Researcher: The target is 30S ribosomal protein S7: MNTVERLLNKLMRSEKWTGKKYSAYRVLREAFEIVAERTKQNPVQVLINAIENAAPREEVTRLKYGGIAVPKAVDVSPSRRVDVALRNIAIGATNASFKSKKPIANCLADEIMNAAKNDAASFAVNKKEEIERIAASAR

The starting antibody Fv, numbered sequentially along each chain, is: VH: QVQLVQSGAEVKKPGASVKVSCKASGYTFTNYFLHWVRQAPGQGLEWMGRIFLGEDDTKYAPRLQDRVTMTRDTSTSTVYMELSSLRSEDTAVYYCARLRSKDDSYWGQGTTVTVSS VL: DVVMTQSPLSLPVTLGQPASISCKSSQSPKYSNRTIYPNWFQQRPGQSPRRLIYWDSERQSGVPDRFSGSGSGTDFTLKISRVEAEDVGVYYCMQRNRYFYTFGQGTRLEIK

This is the structural model for those sequences.
């Protein structure tokens, strides 16, 4: 499943999206058109840059040793890094639309562009930093 | 190796403009914010603004917003900060800096700007 | 508007003794979507600033382990376990508030 399809799936998980694929697809297409127009770049490449900045490399997880769960800082697998980044991009866009009168496609475009720049205005970048800071403190 | 090299010292009269440059090397220029921070003699650090090097995305400190402009030239990997309508209180050392939240902090050597009649 | 308040503003210290610098943020955690994790900078005489601490307590690469940061809520501390002659300079705390950076007023550290 390619990165764009994975983002589409993350968007469809929210109850606010009705679950209909064509509605989420339309929003994603509109967001990519906005990104392309504003950045003059390939919007898929901008999304890849956003994922790189929003993907945590370390996290705290609970590992079991003989039935006892112990919190531990661990490296995040490559596939999970992408999954967490895309989930948080979708959440950030949805929350911004809920809190404002901005169309969801504009909120998604803003989140992608801010994350691609590693900008603290991105929800996903902030979440990645918190995950990694907590992991750093658990070492 | 990341390196930020700034233009030389400037002496200006009140009402003039100054344009300070910051040339970046040792990394992909277009994927980072550069920040400008100034320090008046005997004073602390004052953040002036930032520019994203890959596109024309700037944010300025509200106190300076009417007088500061930041631009970039990607072909020379150079950022510019221009401050207009200079006053004597604009006398300061001006720094460019690349700052990220994790383990990434690089500063230019500073550019002294003196505003005197 | 976020204000970062440092104390003391002047810190004379005997060589080899510990030093402690306080920083308090005016930002209310209740109305922010991010936790306050300040940076600490050192500026030696005649030099550009350099970062010592990020994320409240993480040392920048190349910073000696005699420097440590800590804190919670809006109250933060930089400690130097044993002051050396090279530590003379001005120390700043700094917080990012979305896209603005806000520095404290600075603490001048000097050897008695």
């Amino acid at each position: 499943m390619n990165t764009v399809e994975r983002l589409l799936n993350k968007l469809m998980r929210s109850e606010k999206w009705t679950g209909k694929k064509y509605s989420a697809y339309r929003v994603l297409r509109e967001a990519f058109e906005i990104v392309a127009e504003r950045t003059k770049q390939n919007p898929v490449q901008v999304l890849i840059n956003a994922i790189e900045n929003a993907a945590p490399r370390e996290e705290v997880t609970r590992l079991k040793y003989g039935g006892i769960a112990v919190p531990k800082a661990v490296d995040v697998s490559p596939s999970r890094r992408v999954d967490v980044a895309l989930r948080n991009i979708a959440i950030g866009a949805t929350n911004a639309s809920f809190k404002s009168k901005k169309p969801i496609a504009n909120c998604l475009a803003d989140e992608i562009m801010n994350a691609a720049k590693n900008d603290a205005a991105s929800f996903a970048v902030n979440k990645k930093e918190e995950i990694e800071r907590i992991a750093a403190s658990a070492r | 190796q990341v390196q930020l090299v700034q233009s030389g010292a400037e002496v200006k009269k009140p009402g003039a403009s100054v344009k300070v440059s910051c040339k970046a090397s040792g990394y992909t220029f277009t994927n980072y914010f550069l920040h400008w921070v100034r320090q008046a003699p005997g004073q602390g650090l004052e953040w002036m603004g930032r520019i994203f090097l890959g596109e024309d995305d700037t944010k300025y400190a509200p106190r300076l917003q009417d007088r500061v402009t930041m631009t970039r030239d990607t072909s020379t990997s150079t950022v510019y900060m221009e401050l207009s309508s200079l006053r004597s209180e604009d006398t300061a050392v001006y720094y460019c800096a690349r700052l990220r939240s994790k383990d990434d902090s690089y500063w230019g050597q500073g550019t002294t700007v003196t505003v005197s009649s | 508007d976020v204000v970062m308040t440092q104390s003391p503003l002047s810190l004379p210290v005997t060589l080899g003794q510990p030093a402690s610098i306080s920083c308090k943020s005016s930002q209310s955690p209740k109305y922010s979507n991010r936790t306050i994790y300040p940076n600490w900078f050192q500026q030696r005489p005649g030099q550009s600033p350099r970062r010592l601490i990020y994320w409240d307590s993480e040392r920048q690469s190349g910073v000696p382990d005699r420097f440590s940061g800590s804190g919670s809520g809006t109250d933060f501390t930089l400690k130097i376990s044993r002051v050396e002659a090279e530590d003379v300079g001005v120390y700043y705390c700094m917080q990012r508030n979305r896209y603005f950076y806000t520095f404290g007023q600075g603490t001048r550290l000097e050897i008695k």

Modeller: Every structure and effect here is computed rather than measured, and rests on how a prediction model rates the interface.

Researcher: What happens with heavy-chain F52W+S101N plus light-chain R96N?

Modeller: The calculation strongly disfavors it. In the starting design, heavy-chain F52 rests against target K117, while heavy-chain S101 hydrogen-bonds to target E129. Light-chain R96 forms a salt bridge with that same glutamate and touches target A120. The variant has no reliable placement, so I can't single out a mutation.

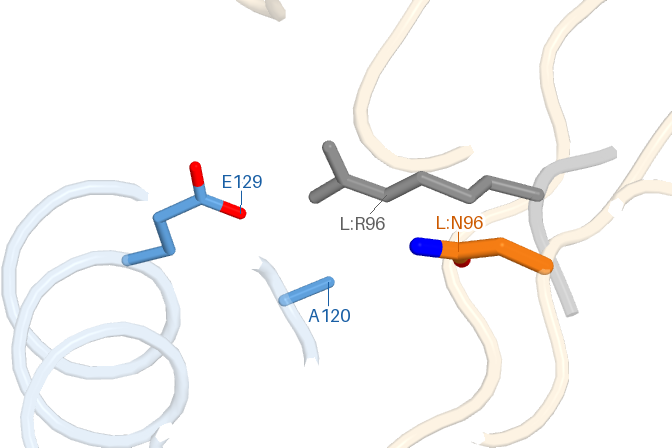
Light-chain R96N, with the old side chain gray, the new one orange, and target A120 and E129 blue. Throughout, dashed lines are the polar contacts of just the one model drawn; the text counts only contacts that most of the models share.

Researcher: And heavy-chain F52V+S101Y with light-chain Y37R?

Modeller: Predicted binding is much weaker, and the binding geometry is uncertain. Light-chain Y37 originally lies against target R133 and hydrogen-bonds to it. An arginine there might repel R133, but the heavy-chain partners of target K117 and E129 change too.

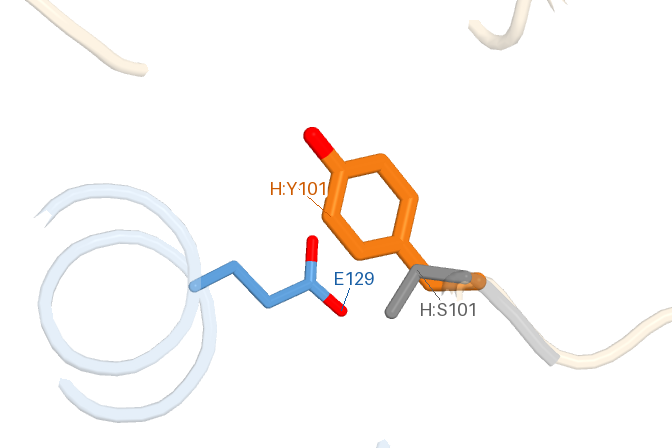
Heavy-chain S101Y, overlaid on the earlier pose beside target E129.

Researcher: What does heavy-chain F52M do alone?

Modeller: It is predicted to bind far more weakly, with no dependable pose. The flat ring in CDR-H2 probably supports the long side chain of target K117 in a way flexible methionine cannot.

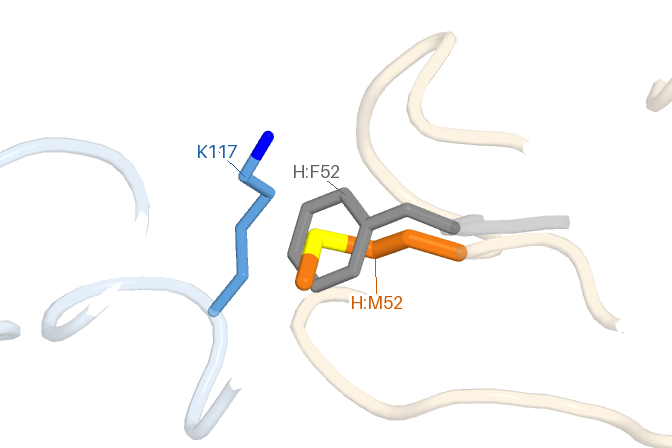
Heavy-chain F52M, overlaid on the earlier pose beside target K117.

Researcher: How about heavy-chain R50N?

Modeller: It is heavily disfavored by the calculation. This CDR-H2 arginine makes a salt bridge with target D119, which the shorter, neutral asparagine cannot reproduce. That loss may be why the model cannot settle on a placement.

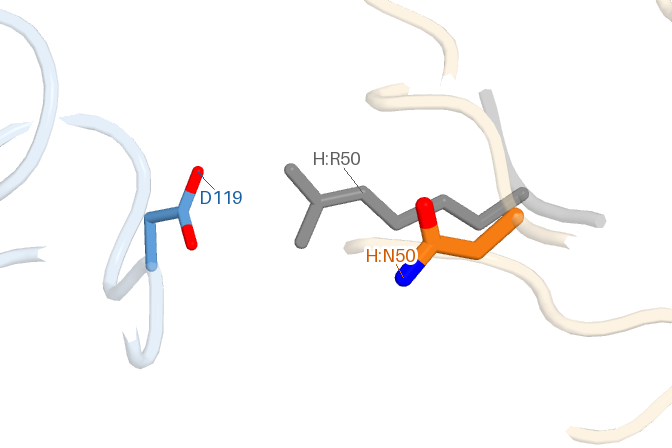
Heavy-chain R50N with target D119.

Researcher: What about light-chain Y37W?

Modeller: Predicted binding is about the same, so the starting design remains the current lead. This CDR-L1 position gives up its hydrogen bond to target R133 but still lies against it, and now reaches target E130. The broader ring may offset the lost bond.

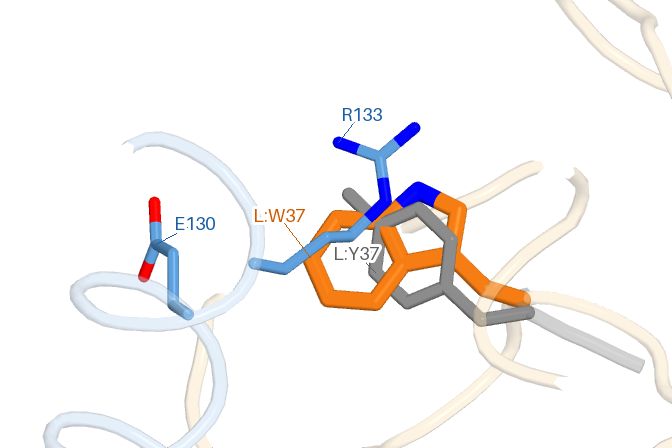
Light-chain Y37W with target E130 and R133.

Researcher: And heavy-chain F33W?

Modeller: The calculation favors it, and it becomes the current lead. In CDR-H1, tryptophan keeps phenylalanine's contacts with target K117 and D119 and adds a hydrogen bond to the K117 backbone. Its ring NH, a donor that phenylalanine lacks, plausibly explains the gain. Heavy-chain E55 also now nestles against target K117.

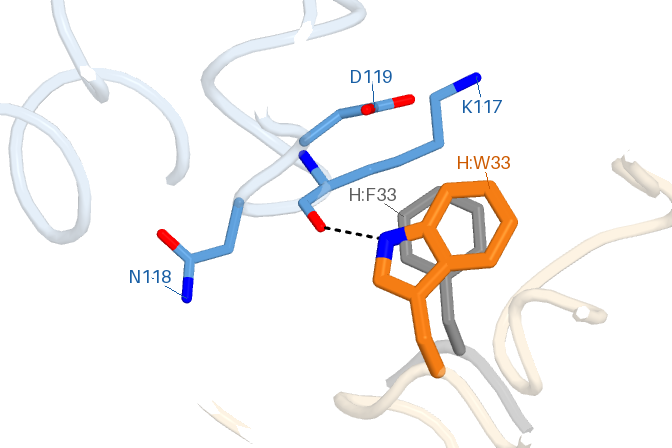
Heavy-chain F33W with target K117, N118 and D119.

Researcher: On that background, what does heavy-chain R50Y+S101T+K102R do?

Modeller: It is predicted to bind much more weakly. Heavy-chain position 50 loses its bridge to target D119, and in CDR-H3, position 101 leaves target E129 and only grazes N118. The pose shifts, and light-chain R96 loses its bridge to E129 as well. Heavy-chain R102 and D103 gain salt bridges to target E58 and R57, respectively, although R102 still sits near the positive R57. The new pairs apparently cannot replace the old ones.

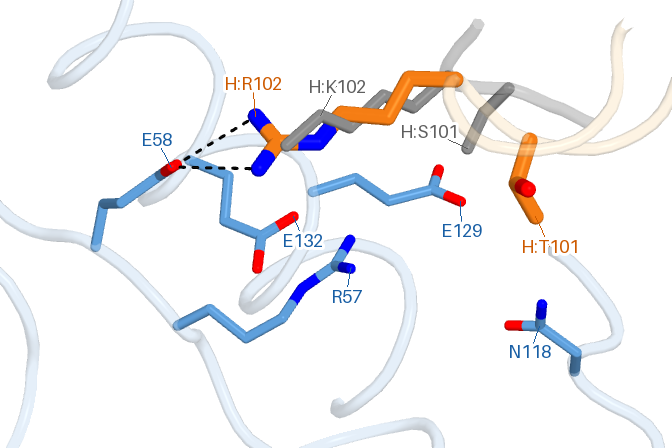
Heavy-chain K102R+S101T with target R57, E58, N118, E129 and E132.

Researcher: How does heavy-chain F52M fare with light-chain R34L+R96G?

Modeller: The calculation disfavors it sharply, and gives no trustworthy pose. In the current lead, light-chain R34 touches target N126, and light-chain R96 in CDR-L3 pairs with target E129, which glycine cannot do. F52M is already damaging alone in the starting design, so this says little about either light-chain mutation.

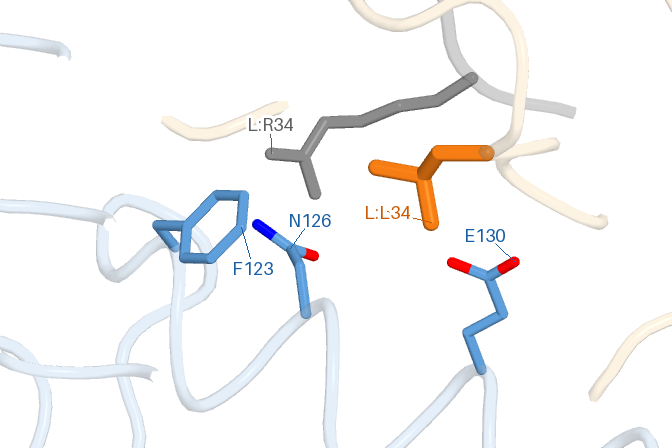
Light-chain R34L, overlaid on the earlier pose with target F123, N126 and E130.

Researcher: What about heavy-chain F52Y?

Modeller: Predicted binding is essentially unchanged, and phenylalanine stays. Tyrosine leans on target K117 just as phenylalanine does. Together with the methionine result, this suggests that the six-membered aromatic ring matters and the hydroxyl adds little.

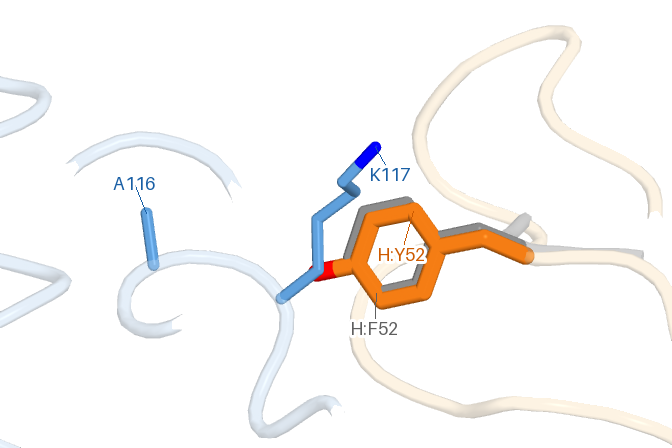
Heavy-chain F52Y with target A116 and K117.

Researcher: And heavy-chain W33Y?

Modeller: That variant is predicted to bind far more weakly and cannot be placed reliably. It removes the tryptophan that bonds to the backbone of target K117. Yet phenylalanine holds a pose without that bond, so tyrosine's hydroxyl may itself fit poorly here.

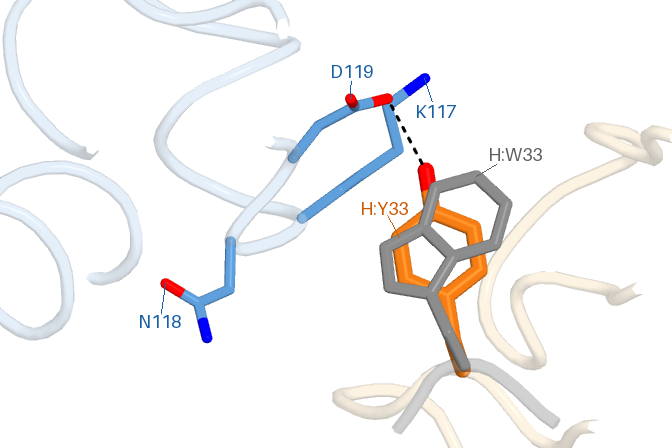
Heavy-chain W33Y with target K117, N118 and D119.

Researcher: What comes of heavy-chain R50A+R100Y+S101T?

Modeller: It is disfavored by the calculation. Alanine drops the salt bridge to target D119, though heavy-chain K59 picks one up, perhaps cushioning the loss. Heavy-chain Y100 only brushes target N118, much as the arginine does. Heavy-chain T101 keeps the hydrogen bond to target E129, so R50A is the likeliest cause, although it isn't isolated.

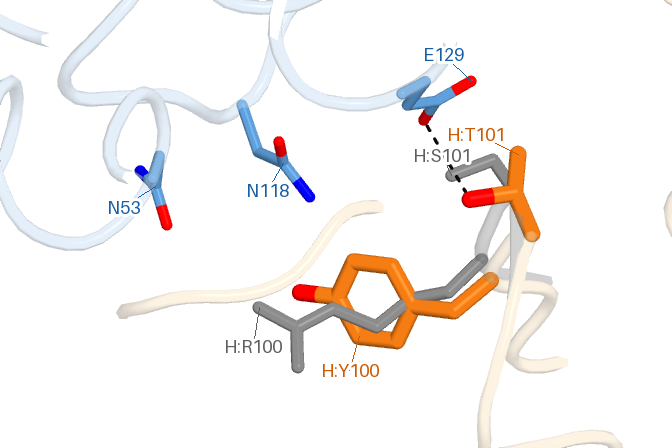
Heavy-chain S101T+R100Y with target N53, N118 and E129.

Researcher: What does light-chain Y37W do now that heavy-chain W33 is present?

Modeller: The calculation is again indifferent, so tyrosine stays. Tryptophan trades the hydrogen bond to target R133 for contact across E129, E130 and R133. Light-chain W55 gains a backbone hydrogen bond and light-chain D56 a salt bridge, both with R133, while light-chain R34 leaves target N126. Extra contacts need not mean tighter predicted binding.

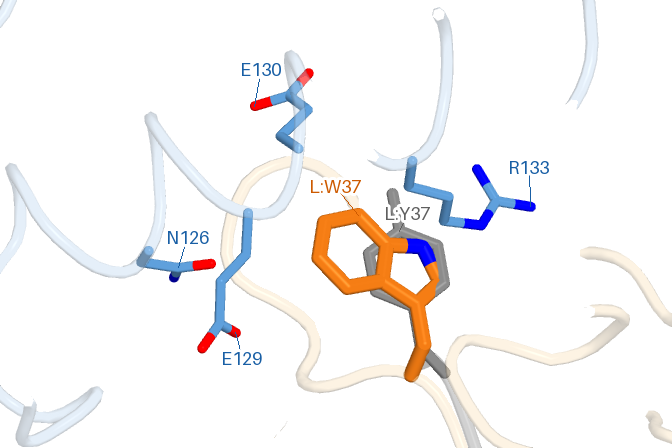
Light-chain Y37W with target N126, E129, E130 and R133.

Researcher: How about heavy-chain K102W?

Modeller: It is strongly disfavored by the calculation, with no clear binding mode. The lysine lies near target R57, so removing its positive charge might seem helpful. The contacts don't explain the result, though tryptophan may be too bulky for this part of CDR-H3.

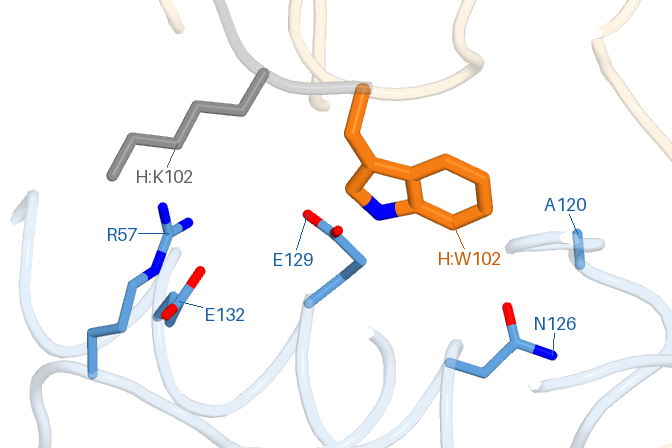
Heavy-chain K102W with target R57, A120, N126, E129 and E132.

Researcher: And heavy-chain L53P with light-chain R34V+T35N?

Modeller: This variant is predicted to bind more tightly, and all three mutations join the current lead. In CDR-L1, light-chain V34 keeps the contact with target N126 and adds A120, a suitable neighbor for a small nonpolar side chain. Light-chain position 35, previously without a steady contact, gains a backbone hydrogen bond with target N126. Heavy-chain position 53 has no consistent contact before or after, though proline could stiffen CDR-H2. The credit belongs to the set.

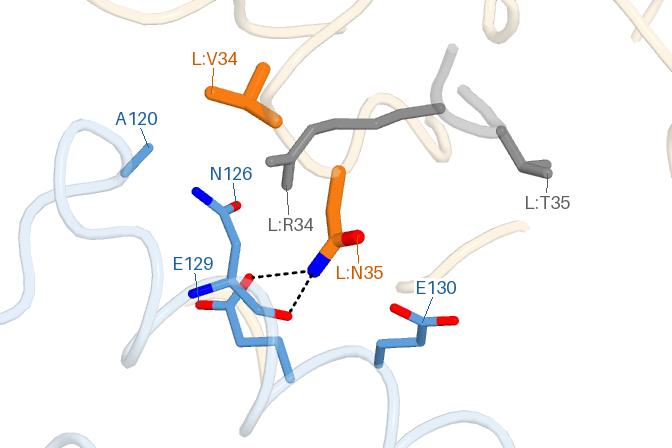
Light-chain R34V+T35N with target A120, N126, E129 and E130, the old binder overlaid on the new pose.

Researcher: What happens with heavy-chain D57K+S101T plus light-chain Y37V?

Modeller: Predicted binding is far weaker, and the pose is unresolved. Heavy-chain D57 in CDR-H2 forms a salt bridge with target K117 while lying near target D119. Lysine might suit D119 but repel K117. Valine also removes the ring against target R133, and threonine alters a partner of target E129, so the cause remains open.

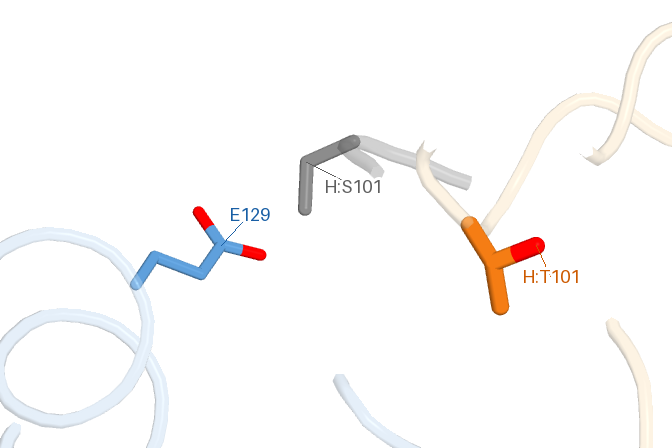
Heavy-chain S101T, overlaid on the earlier pose beside target E129.

Researcher: How does heavy-chain R50K+R100Q fare with light-chain N35K?

Modeller: The calculation disfavors it by a wide margin. Heavy-chain K50 preserves the bridge to target D119, but heavy-chain Q100 only skims target N118, D119 and A120, whereas arginine rests against N118. Light-chain K35 loses the bond to target N126 and scarcely reaches E130.

The pose also moves. Light-chain R96 gains a hydrogen bond to target N126 and light-chain Y99 meets target A121, but heavy-chain S101 loses its bond to target E129 and light-chain W55 leaves target E132. Keeping the D119 pair is apparently not enough.

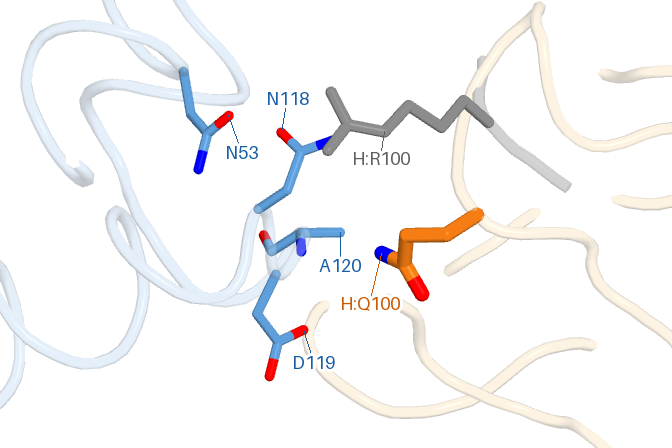
Heavy-chain R100Q with target N53, N118, D119 and A120.

Researcher: What about light-chain R98V?

Modeller: It is predicted to bind more weakly, so arginine stays. Both side chains touch target A121 from CDR-L3, which leaves the difference unexplained by the contacts.

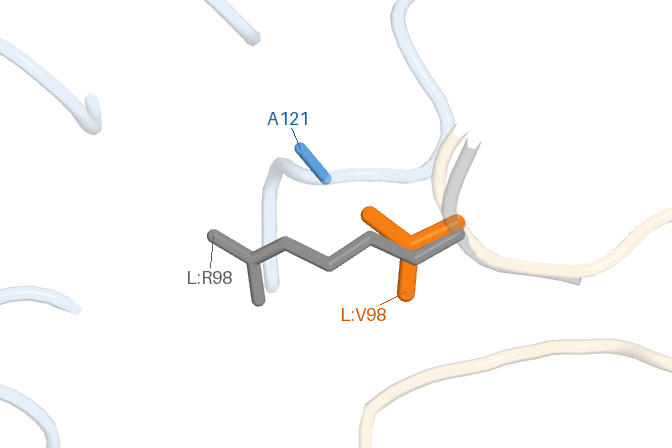
Light-chain R98V with target A121.

Researcher: Which design comes out best overall?

Modeller: The one carrying heavy-chain F33W+L53P and light-chain R34V+T35N. It is predicted to bind much more tightly than the start, with a confidently modelled interface.

Its sequence is: VH: QVQLVQSGAEVKKPGASVKVSCKASGYTFTNYWLHWVRQAPGQGLEWMGRIFPGEDDTKYAPRLQDRVTMTRDTSTSTVYMELSSLRSEDTAVYYCARLRSKDDSYWGQGTTVTVSS VL: DVVMTQSPLSLPVTLGQPASISCKSSQSPKYSNVNIYPNWFQQRPGQSPRRLIYWDSERQSGVPDRFSGSGSGTDFTLKISRVEAEDVGVYYCMQRNRYFYTFGQGTRLEIK

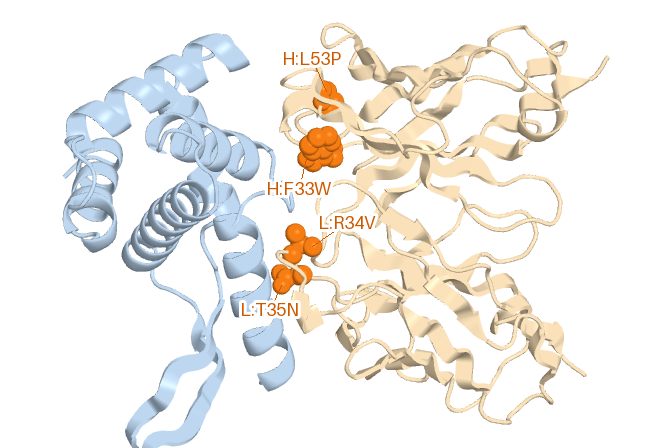
The whole final complex, with the target pale blue, the binder pale orange and side chains that differ from the start as orange spheres.

Researcher: What does this target want from a binder?

Modeller: The predictions favor surrounding target K117 with rings and acids. On the heavy chain, that means tryptophan at 33 for the backbone hydrogen bond, phenylalanine or tyrosine at 52, and the carboxylates of E55 and D57. Heavy-chain R50 supplies the positive partner for nearby target D119.

They also favor designs in which target E129 meets a small hydroxyl at heavy-chain 101 and arginine at light-chain 96, though neither position is varied alone. Target R133 accepts tyrosine or tryptophan at light-chain 37, alongside light-chain W55. Light-chain V34 and N35 engage the patch at target A120 and N126, and are favored as a set with heavy-chain P53.

The predictions argue against heavy-chain tyrosine at 33, asparagine at 50, methionine at 52 and tryptophan at 102, and against light-chain valine at 98. They also disfavor combinations that shift the pose and give up bonds to target E129, even when new contacts appear elsewhere.